The target is an archaeal phosphoribosyl-ATP pyrophosphatase.

Target sequence: MDLNILEELEEVIKDRKINPKEGSYVSGLINNENDILEKIGEECTELLISAKDNKNLDHEAADLIFHIMVLYANKDREFNKVLQELRERRD

Starting nanobody, numbered sequentially along the chain: QVQLVESGGGLVQPGGSLRLSCAASGFTFSNYDMYWVRQAPGKGPEWLSHMSYDGSYTKYTDSVKGRFTISRDNAKNTLYLQMNSLKPDDTAVYYCVAEDAFFREIKYWGQGTQVTVSS

Co-folded model of the target and the binder:
């Protein structure tokens, strides 16, 4: 499992929050919590549809993960907190 | 060298149809989300349609929904816009725009093709 890509993505998201860049989707979204939440809802719906028709499942799952990571960066939280939560459930 | 070259514009009567093409070269087209954007004289750009890098996701602005269809052929590195039921208000320069799918950042703009809808 290649988790390095998630670390790379998180670093880009954090950078675009601190150093806004023209033409960046993240820079345009990162400071509006309500817009992020609306995108998560939309991507969740698209994931459910993709699971039922067996089309584009990877695309929609990646989009949902991406927007959850944007929410974490908006909240100044490390995305690794998600993995730590799952690990704690074993304890 | 990166290029996005639009073609297929022209003069058409109201109610007519046109198909725009955007030929891409110099980058890995299949890694890019694509957009169609138009700009009428004296107005700001209007983002009309979005298609994901693999073609699985599309979205349209309300003013063109049901009339315009975005498509792509990644084997030919080409983006298309089928425009039906054209109106005088559709008169504009039409651009294709490439967004890097991983970074979600606009990287390239085409030079544009003129569409004129007039009697």
């Amino acid at each position: 499992m290649d988790l390095n890509i998630l670390e790379e993505l998180e670093e880009v998201i954090k950078d675009r929050k601190i150093n806004p860049k023209e033409g960046s989707y993240v820079s345009g979204l990162i400071n509006n919590e309500n817009d992020i939440l609306e995108k998560i809802g939309e991507e969740c719906t698209e994931l459910l549809i993709s699971a039922k028709d067996n089309k584009n499942l990877d695309h929609e799952a990646a989009d949902l993960i991406f927007h959850i990571m944007v929410l974490y960066a908006n909240k100044d939280r490390e995305f690794n907190k998600v993995l730590q939560e799952l690990r704690e459930r074993r304890d | 060298q990166v290029q996005l070259v639009e073609s297929g514009g022209g003069l058409v009567q109201p109610g007519g149809s046109l198909r725009l093409s955007c030929a891409a070269s110099g980058f890995t087209f299949s890694n890019y989300d694509m957009y169609w954007v138009r700009q009428a004289p004296g107005k700001g750009p209007e983002w009309l349609s979005h298609m994901s890098y693999d073609g699985s996701y599309t979205k349209y602005t309300d003013s063109v929904k049901g009339r315009f269809t975005i498509s792509r052929d990644n084997a030919k590195n080409t983006l298309y816009l089928q425009m039906n039921s054209l109106k005088p208000d559709d008169t504009a320069v039409y651009y294709c725009v490439a967004e890097d799918a991983f970074f979600r950042e606009i990287k390239y703009w085409g030079q544009g093709t003129q569409v004129t809808v007039s009697s």

All structures and binding effects here are predictions from computer models of the interface, not measurements.

## Candidate 1: F103P

The change F103P, in the binder's CDR3, lowered the predicted affinity. F103 had rested against V12 on a target helix, whereas the proline variant had no reliable docked position. Proline removes the aromatic ring and restricts the backbone, and either effect could have unsettled the loop. The starting design remained the incumbent.

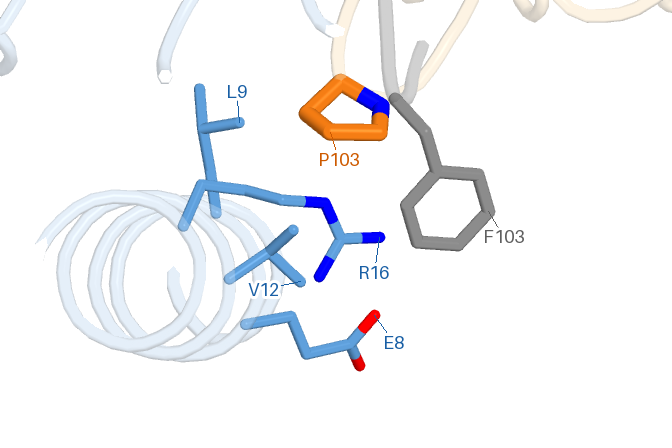
F103P near target E8, L9, V12 and R16, with the old side chain in gray, the new one in orange and target residues in blue. Throughout, dashed lines are the polar contacts of just the one model drawn; the discussion ignores those that don't recur across predictions.

## Candidate 2: F102W and F103Y

With F102W and F103Y together in CDR3, the modelled interaction got stronger. F102 had lain against the target's helical residues I5, E8 and L9. The larger tryptophan kept these and also reached V12, while Y103 stayed against V12 as phenylalanine had.

Elsewhere, binder Y57 met target N56, and binder K107 came near the similarly charged target K21. Binder R104, E105 and I106 lost their packing against target F66, R16 and G23, respectively. Broader coverage of the helix may have outweighed these costs, although neither change was isolated. This candidate became the incumbent.

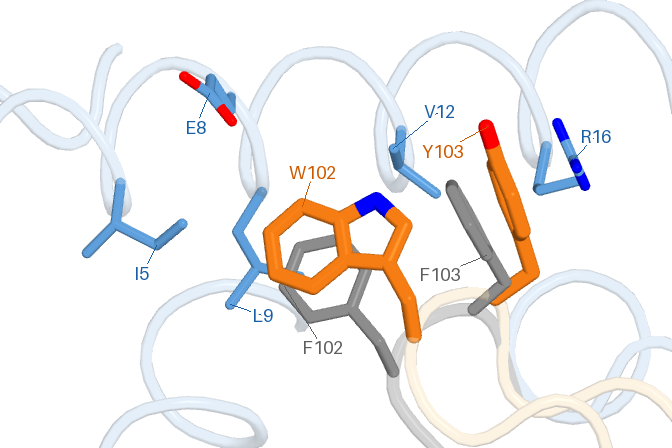
F102W and F103Y beside target I5, E8, L9, V12 and R16.

## Candidate 3: S56R and Y103L

Combining S56R in CDR2 with Y103L in CDR3 put the binder far behind in the prediction. Binder S56 had only grazed target N56, and Y103 had covered target V12. Afterwards, the model could not place the binder with confidence. A bulky arginine might have crowded the edge of the site, or leucine might have replaced the ring poorly. Both changes were dropped.

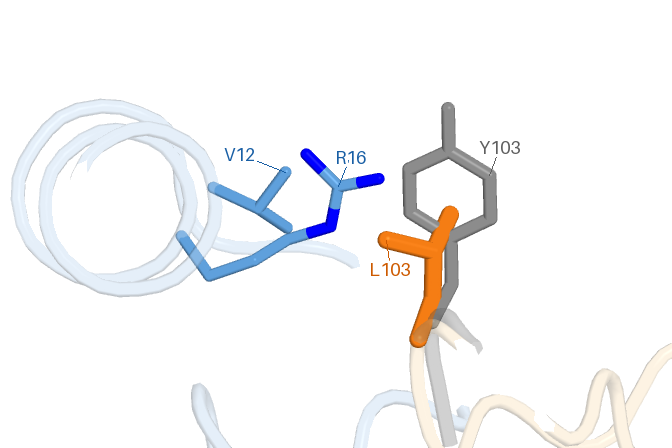
Y103L with target V12 and R16.

## Candidate 4: Y103Q

On its own, Y103Q was predicted to bind worse than the incumbent. Glutamine still touched target V12, and binder R104 and E105 regained their packing against target F66 and R16. However, binder W102 lost V12 and binder Y57 lost target N56. A flexible, polar side chain probably covers valine less well than a flat ring does, even when the two remain in contact. Tyrosine stayed.

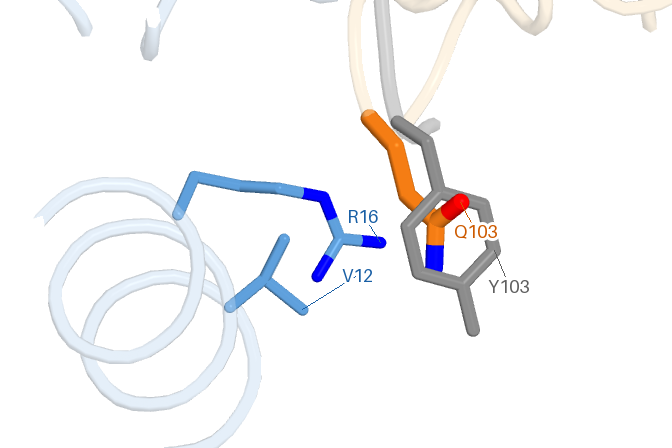
Y103Q next to target V12 and R16.

## Candidate 5: R104L

The CDR3 change R104L made the modelled interaction much weaker, and it was rejected. R104 had formed a backbone-to-backbone hydrogen bond with Y25, on a target helix, and had also packed against that residue. With leucine, no dependable binding arrangement emerged. Leucine has the same backbone groups, so the side chain presumably mattered: arginine's long stem and flat, charged tip can lie along an aromatic ring in a way that a short, branched group cannot.

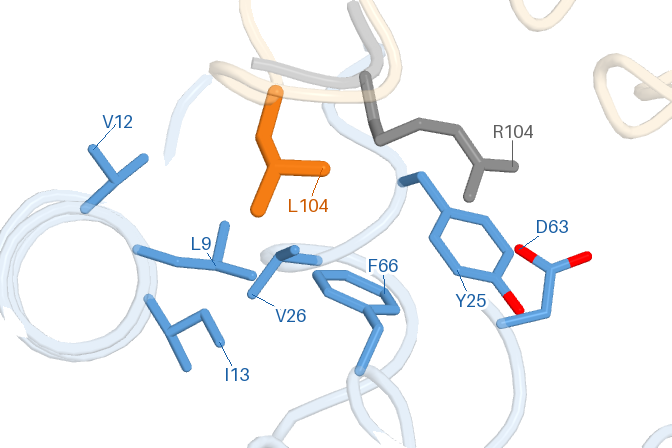
R104L among target L9, V12, I13, Y25, V26, D63 and F66.

## Candidate 6: E105L

Predicted affinity fell sharply with E105L, at the next CDR3 position. The glutamate had formed salt bridges with target R16 and K21 and nestled against the loop residues K21 and S24. Leucine offers no negative charge to these basic side chains, which likely explains why the variant could not be docked convincingly. The incumbent kept E105.

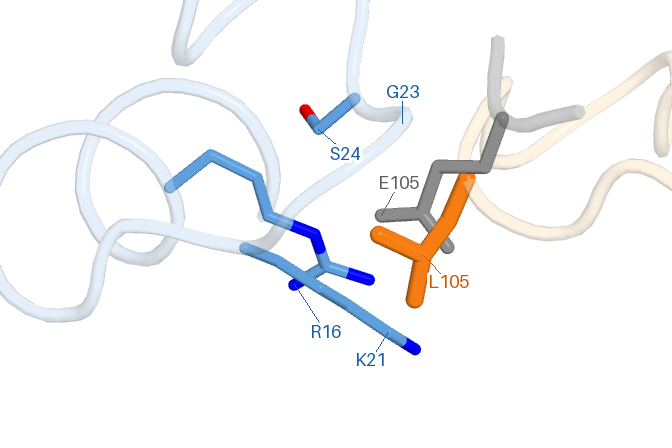
E105L, with the variant laid onto the earlier design's pose, near target R16, K21, G23 and S24.

## Candidate 7: Y103L and K107W

The CDR3 pair Y103L and K107W came out far behind in the prediction. Y103 had sat against target V12, and K107 near the positive charge of target K21. Tryptophan removed that possible repulsion, yet the binder's placement became uncertain. Y103L had also featured in candidate 3, which cast suspicion on the loss of the ring, but each time another change accompanied it. The incumbent stood.

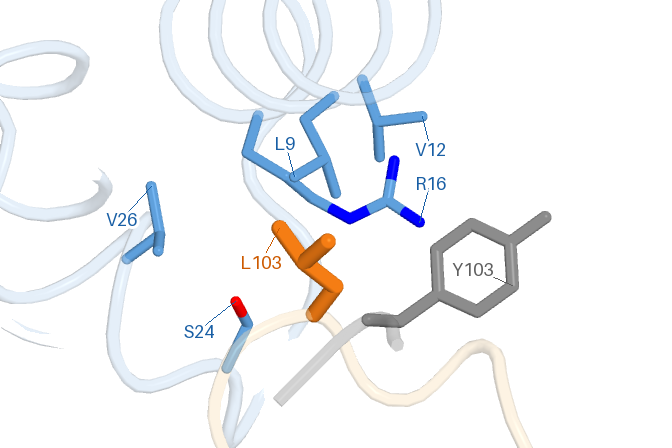
Y103L with target L9, V12, R16, S24 and V26.

## Candidate 8: W102Y and R104A

A binder carrying W102Y and R104A was predicted to bind much worse, and was set aside. W102 had spanned target I5, E8, L9 and V12, while R104 had held target Y25. The variant found no convincing fit. Alanine removes nearly all of arginine's side chain, a plausible cause given the result with R104L, although tyrosine's hydroxyl might also have suited the largely hydrophobic helix face poorly.

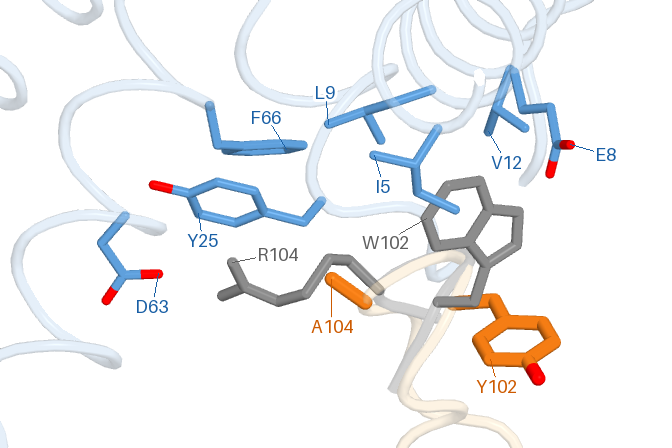
W102Y and R104A, laid onto the earlier design's pose, with target I5, E8, L9, V12, Y25, D63 and F66.

## Candidate 9: Y57H and W102L

Pairing Y57H in CDR2 with W102L in CDR3 raised the predicted affinity. Binder Y57 had touched target N56 and H59, and histidine retained only H59. Leucine kept target I5 and L9 but gave up tryptophan's contacts with E8 and V12.

Further along CDR3, R104 packed against target F66 again, E105 against R16 and I106 against G23. E105 stopped packing against target K21 but kept the salt bridge. A smaller hydrophobic residue at 102 may have let the rest of the loop settle, though the histidine's share could not be separated. Both changes entered the new incumbent.

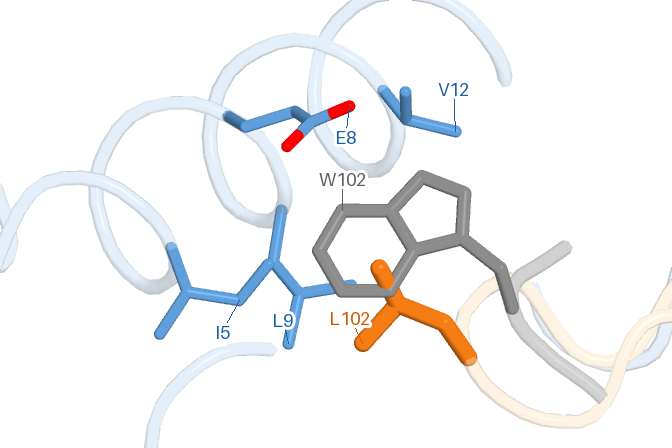
W102L beside target I5, E8, L9 and V12.

## Candidate 10: R104Q and E105D

The modelled interaction became far weaker with R104Q and E105D. R104 had lain against target Y25 and F66, and E105 had bridged to target R16 and K21. After the changes, the model gave no trustworthy arrangement. Glutamine is shorter than arginine and uncharged, while aspartate keeps glutamate's charge but has less reach. Either could have been responsible, so even chemically similar replacements were risky here. Neither was kept.

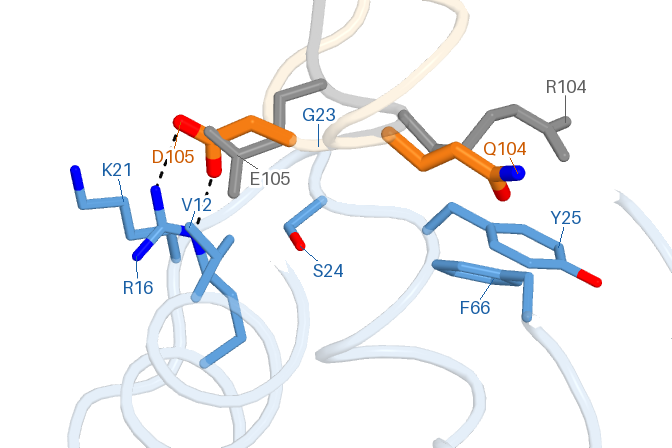
R104Q and E105D with target V12, R16, K21, G23, S24, Y25 and F66.

## Candidate 11: Y103K and I106V

With Y103K and I106V in CDR3, the candidate finished behind the incumbent in the prediction and was discarded. By this stage Y103 touched both target L9 and V12. Lysine kept only V12 and brought a positive charge close to target R16. Valine preserved isoleucine's packing and backbone hydrogen bond with G23, in a target loop. Lost coverage and repulsion at 103 seemed the likelier explanation, though a cost from valine could not be excluded.

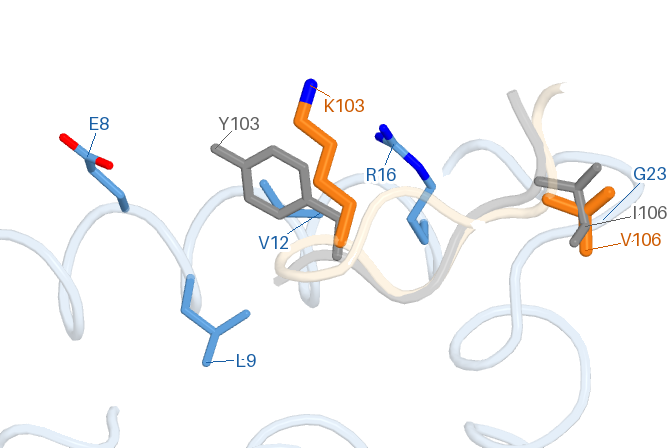
Y103K and I106V near target E8, L9, V12, R16 and G23.

## Candidate 12: D54T and I106F

D54T in CDR2, made alongside I106F in CDR3, gave a much lower predicted affinity. Neither aspartate nor threonine at binder position 54 had a consistent contact with the target. Phenylalanine, like isoleucine, lay against target G23 and kept the backbone hydrogen bond to it. The contacts therefore did not explain the large drop, and the incumbent was unchanged.

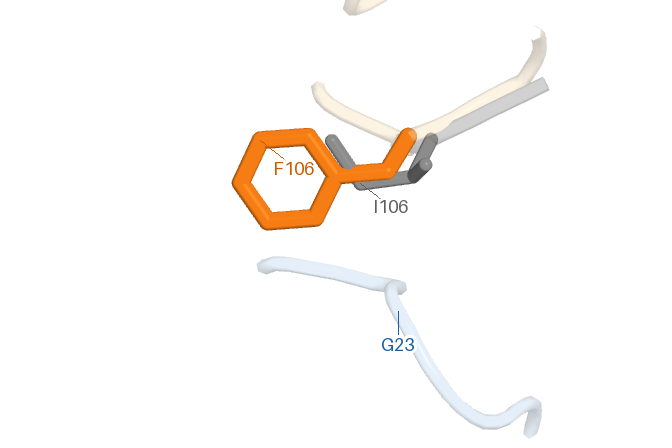
I106F beside target G23.

## Candidate 13: Y53N and Y103R

The combination of Y53N in CDR2 and Y103R in CDR3 was predicted to bind worse. Binder Y53 had touched target H59 in the starting design, but had no regular partner in the incumbent, and asparagine found none either. Arginine at 103 kept target V12, lost L9 and formed a salt bridge with E8. That charge pair apparently did not make up for losing the ring, for the change at 53, or for both. The two tyrosines stayed.

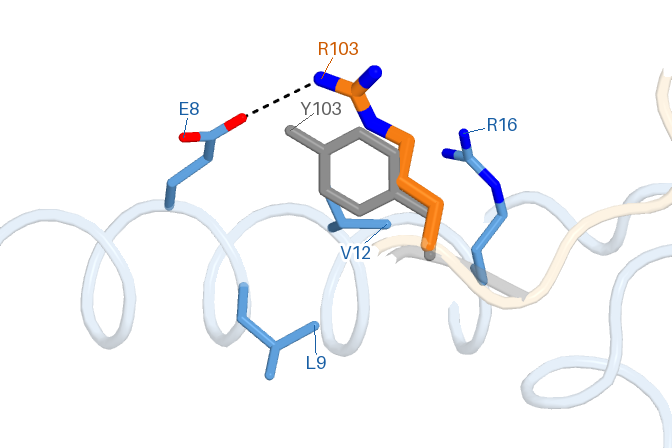
Y103R with target E8, L9, V12 and R16.

## Candidate 14: S56I and E105I

Introducing S56I and E105I greatly weakened the modelled interaction. Binder S56 had only brushed target N56 and H59, whereas E105 had paired with target R16 and K21 and rested against R16 and S24. The variant had no well-defined position on the target. As with E105L, a hydrocarbon had replaced the acid facing a basic patch, which probably mattered most, although S56I may have contributed. Neither change went forward.

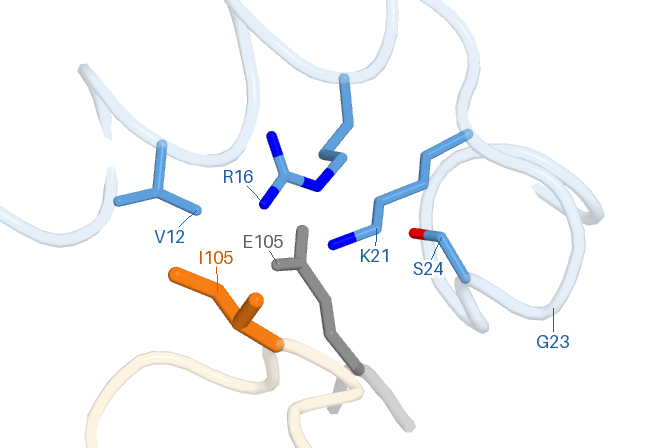
E105I near target V12, R16, K21, G23 and S24.

## Candidate 15: D54N

The CDR2 change D54N left the predicted affinity about the same. Neither side chain made a lasting contact with the target, so exchanging the acid for an amide of similar size probably had little to disturb. The incumbent retained D54.

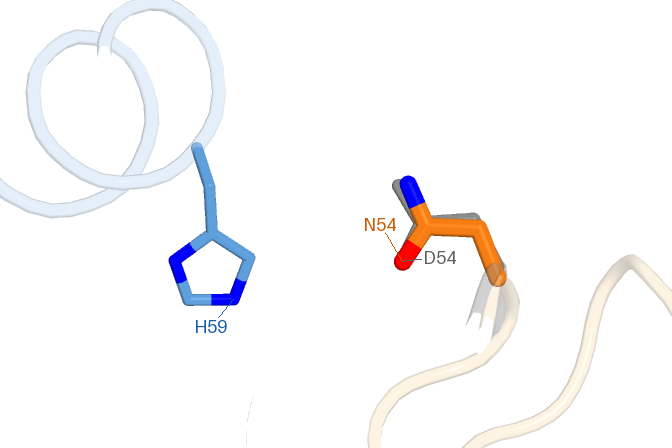
D54N with target H59.

## Candidate 16: L102N

With L102N, the binder was predicted to bind far worse. Leucine had packed against target I5 and L9, and the asparagine variant could not be positioned reliably. The two side chains are similar in size, so polarity was the likely cause: an amide gives up hydrogen bonds to water and gets little back from a hydrocarbon surface. L102 was kept.

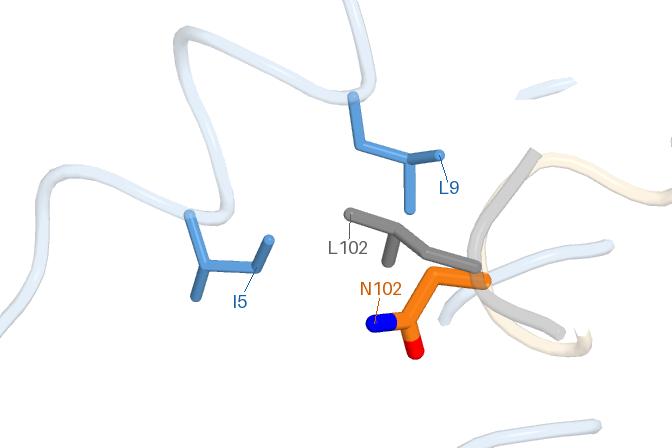
L102N beside target I5 and L9.

## Candidate 17: K107D

The charge reversal K107D in CDR3 came out ahead in the prediction. K107, earlier seen near target K21, had no persistent contact in the incumbent. Aspartate formed a salt bridge with K21, and binder H57 also gained a hydrogen bond to target N56. A second acid beside E105 plausibly complemented the target's basic patch better than lysine had. This candidate became the incumbent.

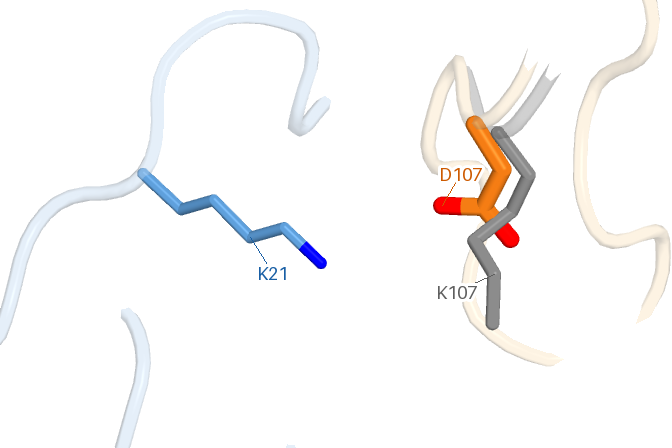
K107D next to target K21.

## The final design

Candidate 17 was the best overall, carrying Y57H, F102L, F103Y and K107D relative to the start. It was predicted to bind far better than the starting nanobody, with moderate confidence in the modelled interface.

Final sequence: QVQLVESGGGLVQPGGSLRLSCAASGFTFSNYDMYWVRQAPGKGPEWLSHMSYDGSHTKYTDSVKGRFTISRDNAKNTLYLQMNSLKPDDTAVYYCVAEDALYREIDYWGQGTQVTVSS

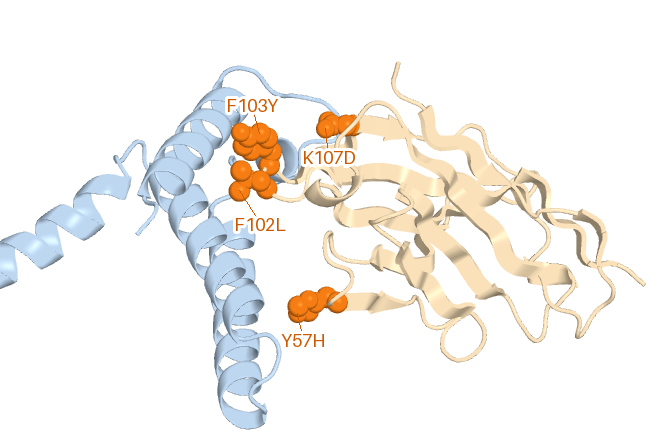
The whole final complex, with the target in pale blue, the binder in pale orange and side chains that differ from the start as orange spheres.

The predictions favored an interface carried mainly by binder positions 102 to 107. Position 102 needed a hydrophobic side chain against target I5 and L9, and leucine was large enough. Position 103 did best with an aromatic ring over target V12. Arginine was preferred at 104, against target Y25 and F66, and isoleucine served at 106 beside target G23, with both positions making backbone hydrogen bonds. Glutamate at 105 and aspartate at 107 matched the basic patch formed by target R16 and K21. In CDR2, H57 added contacts with target N56 and H59, though its own contribution was never isolated.

The predictions argued against asparagine at 102, proline or glutamine at 103, and hydrophobic replacements for R104 or E105. Leucine or a positive charge at 103, shorter residues at 104 or 105, and replacements for I106 also appeared only in candidates with lower predicted affinity, though mostly alongside other changes. Overall, the models favored nonpolar side chains on the target's hydrophobic helix face, acids toward its basic patch, and a loop that kept its backbone pairing with target G23 and Y25.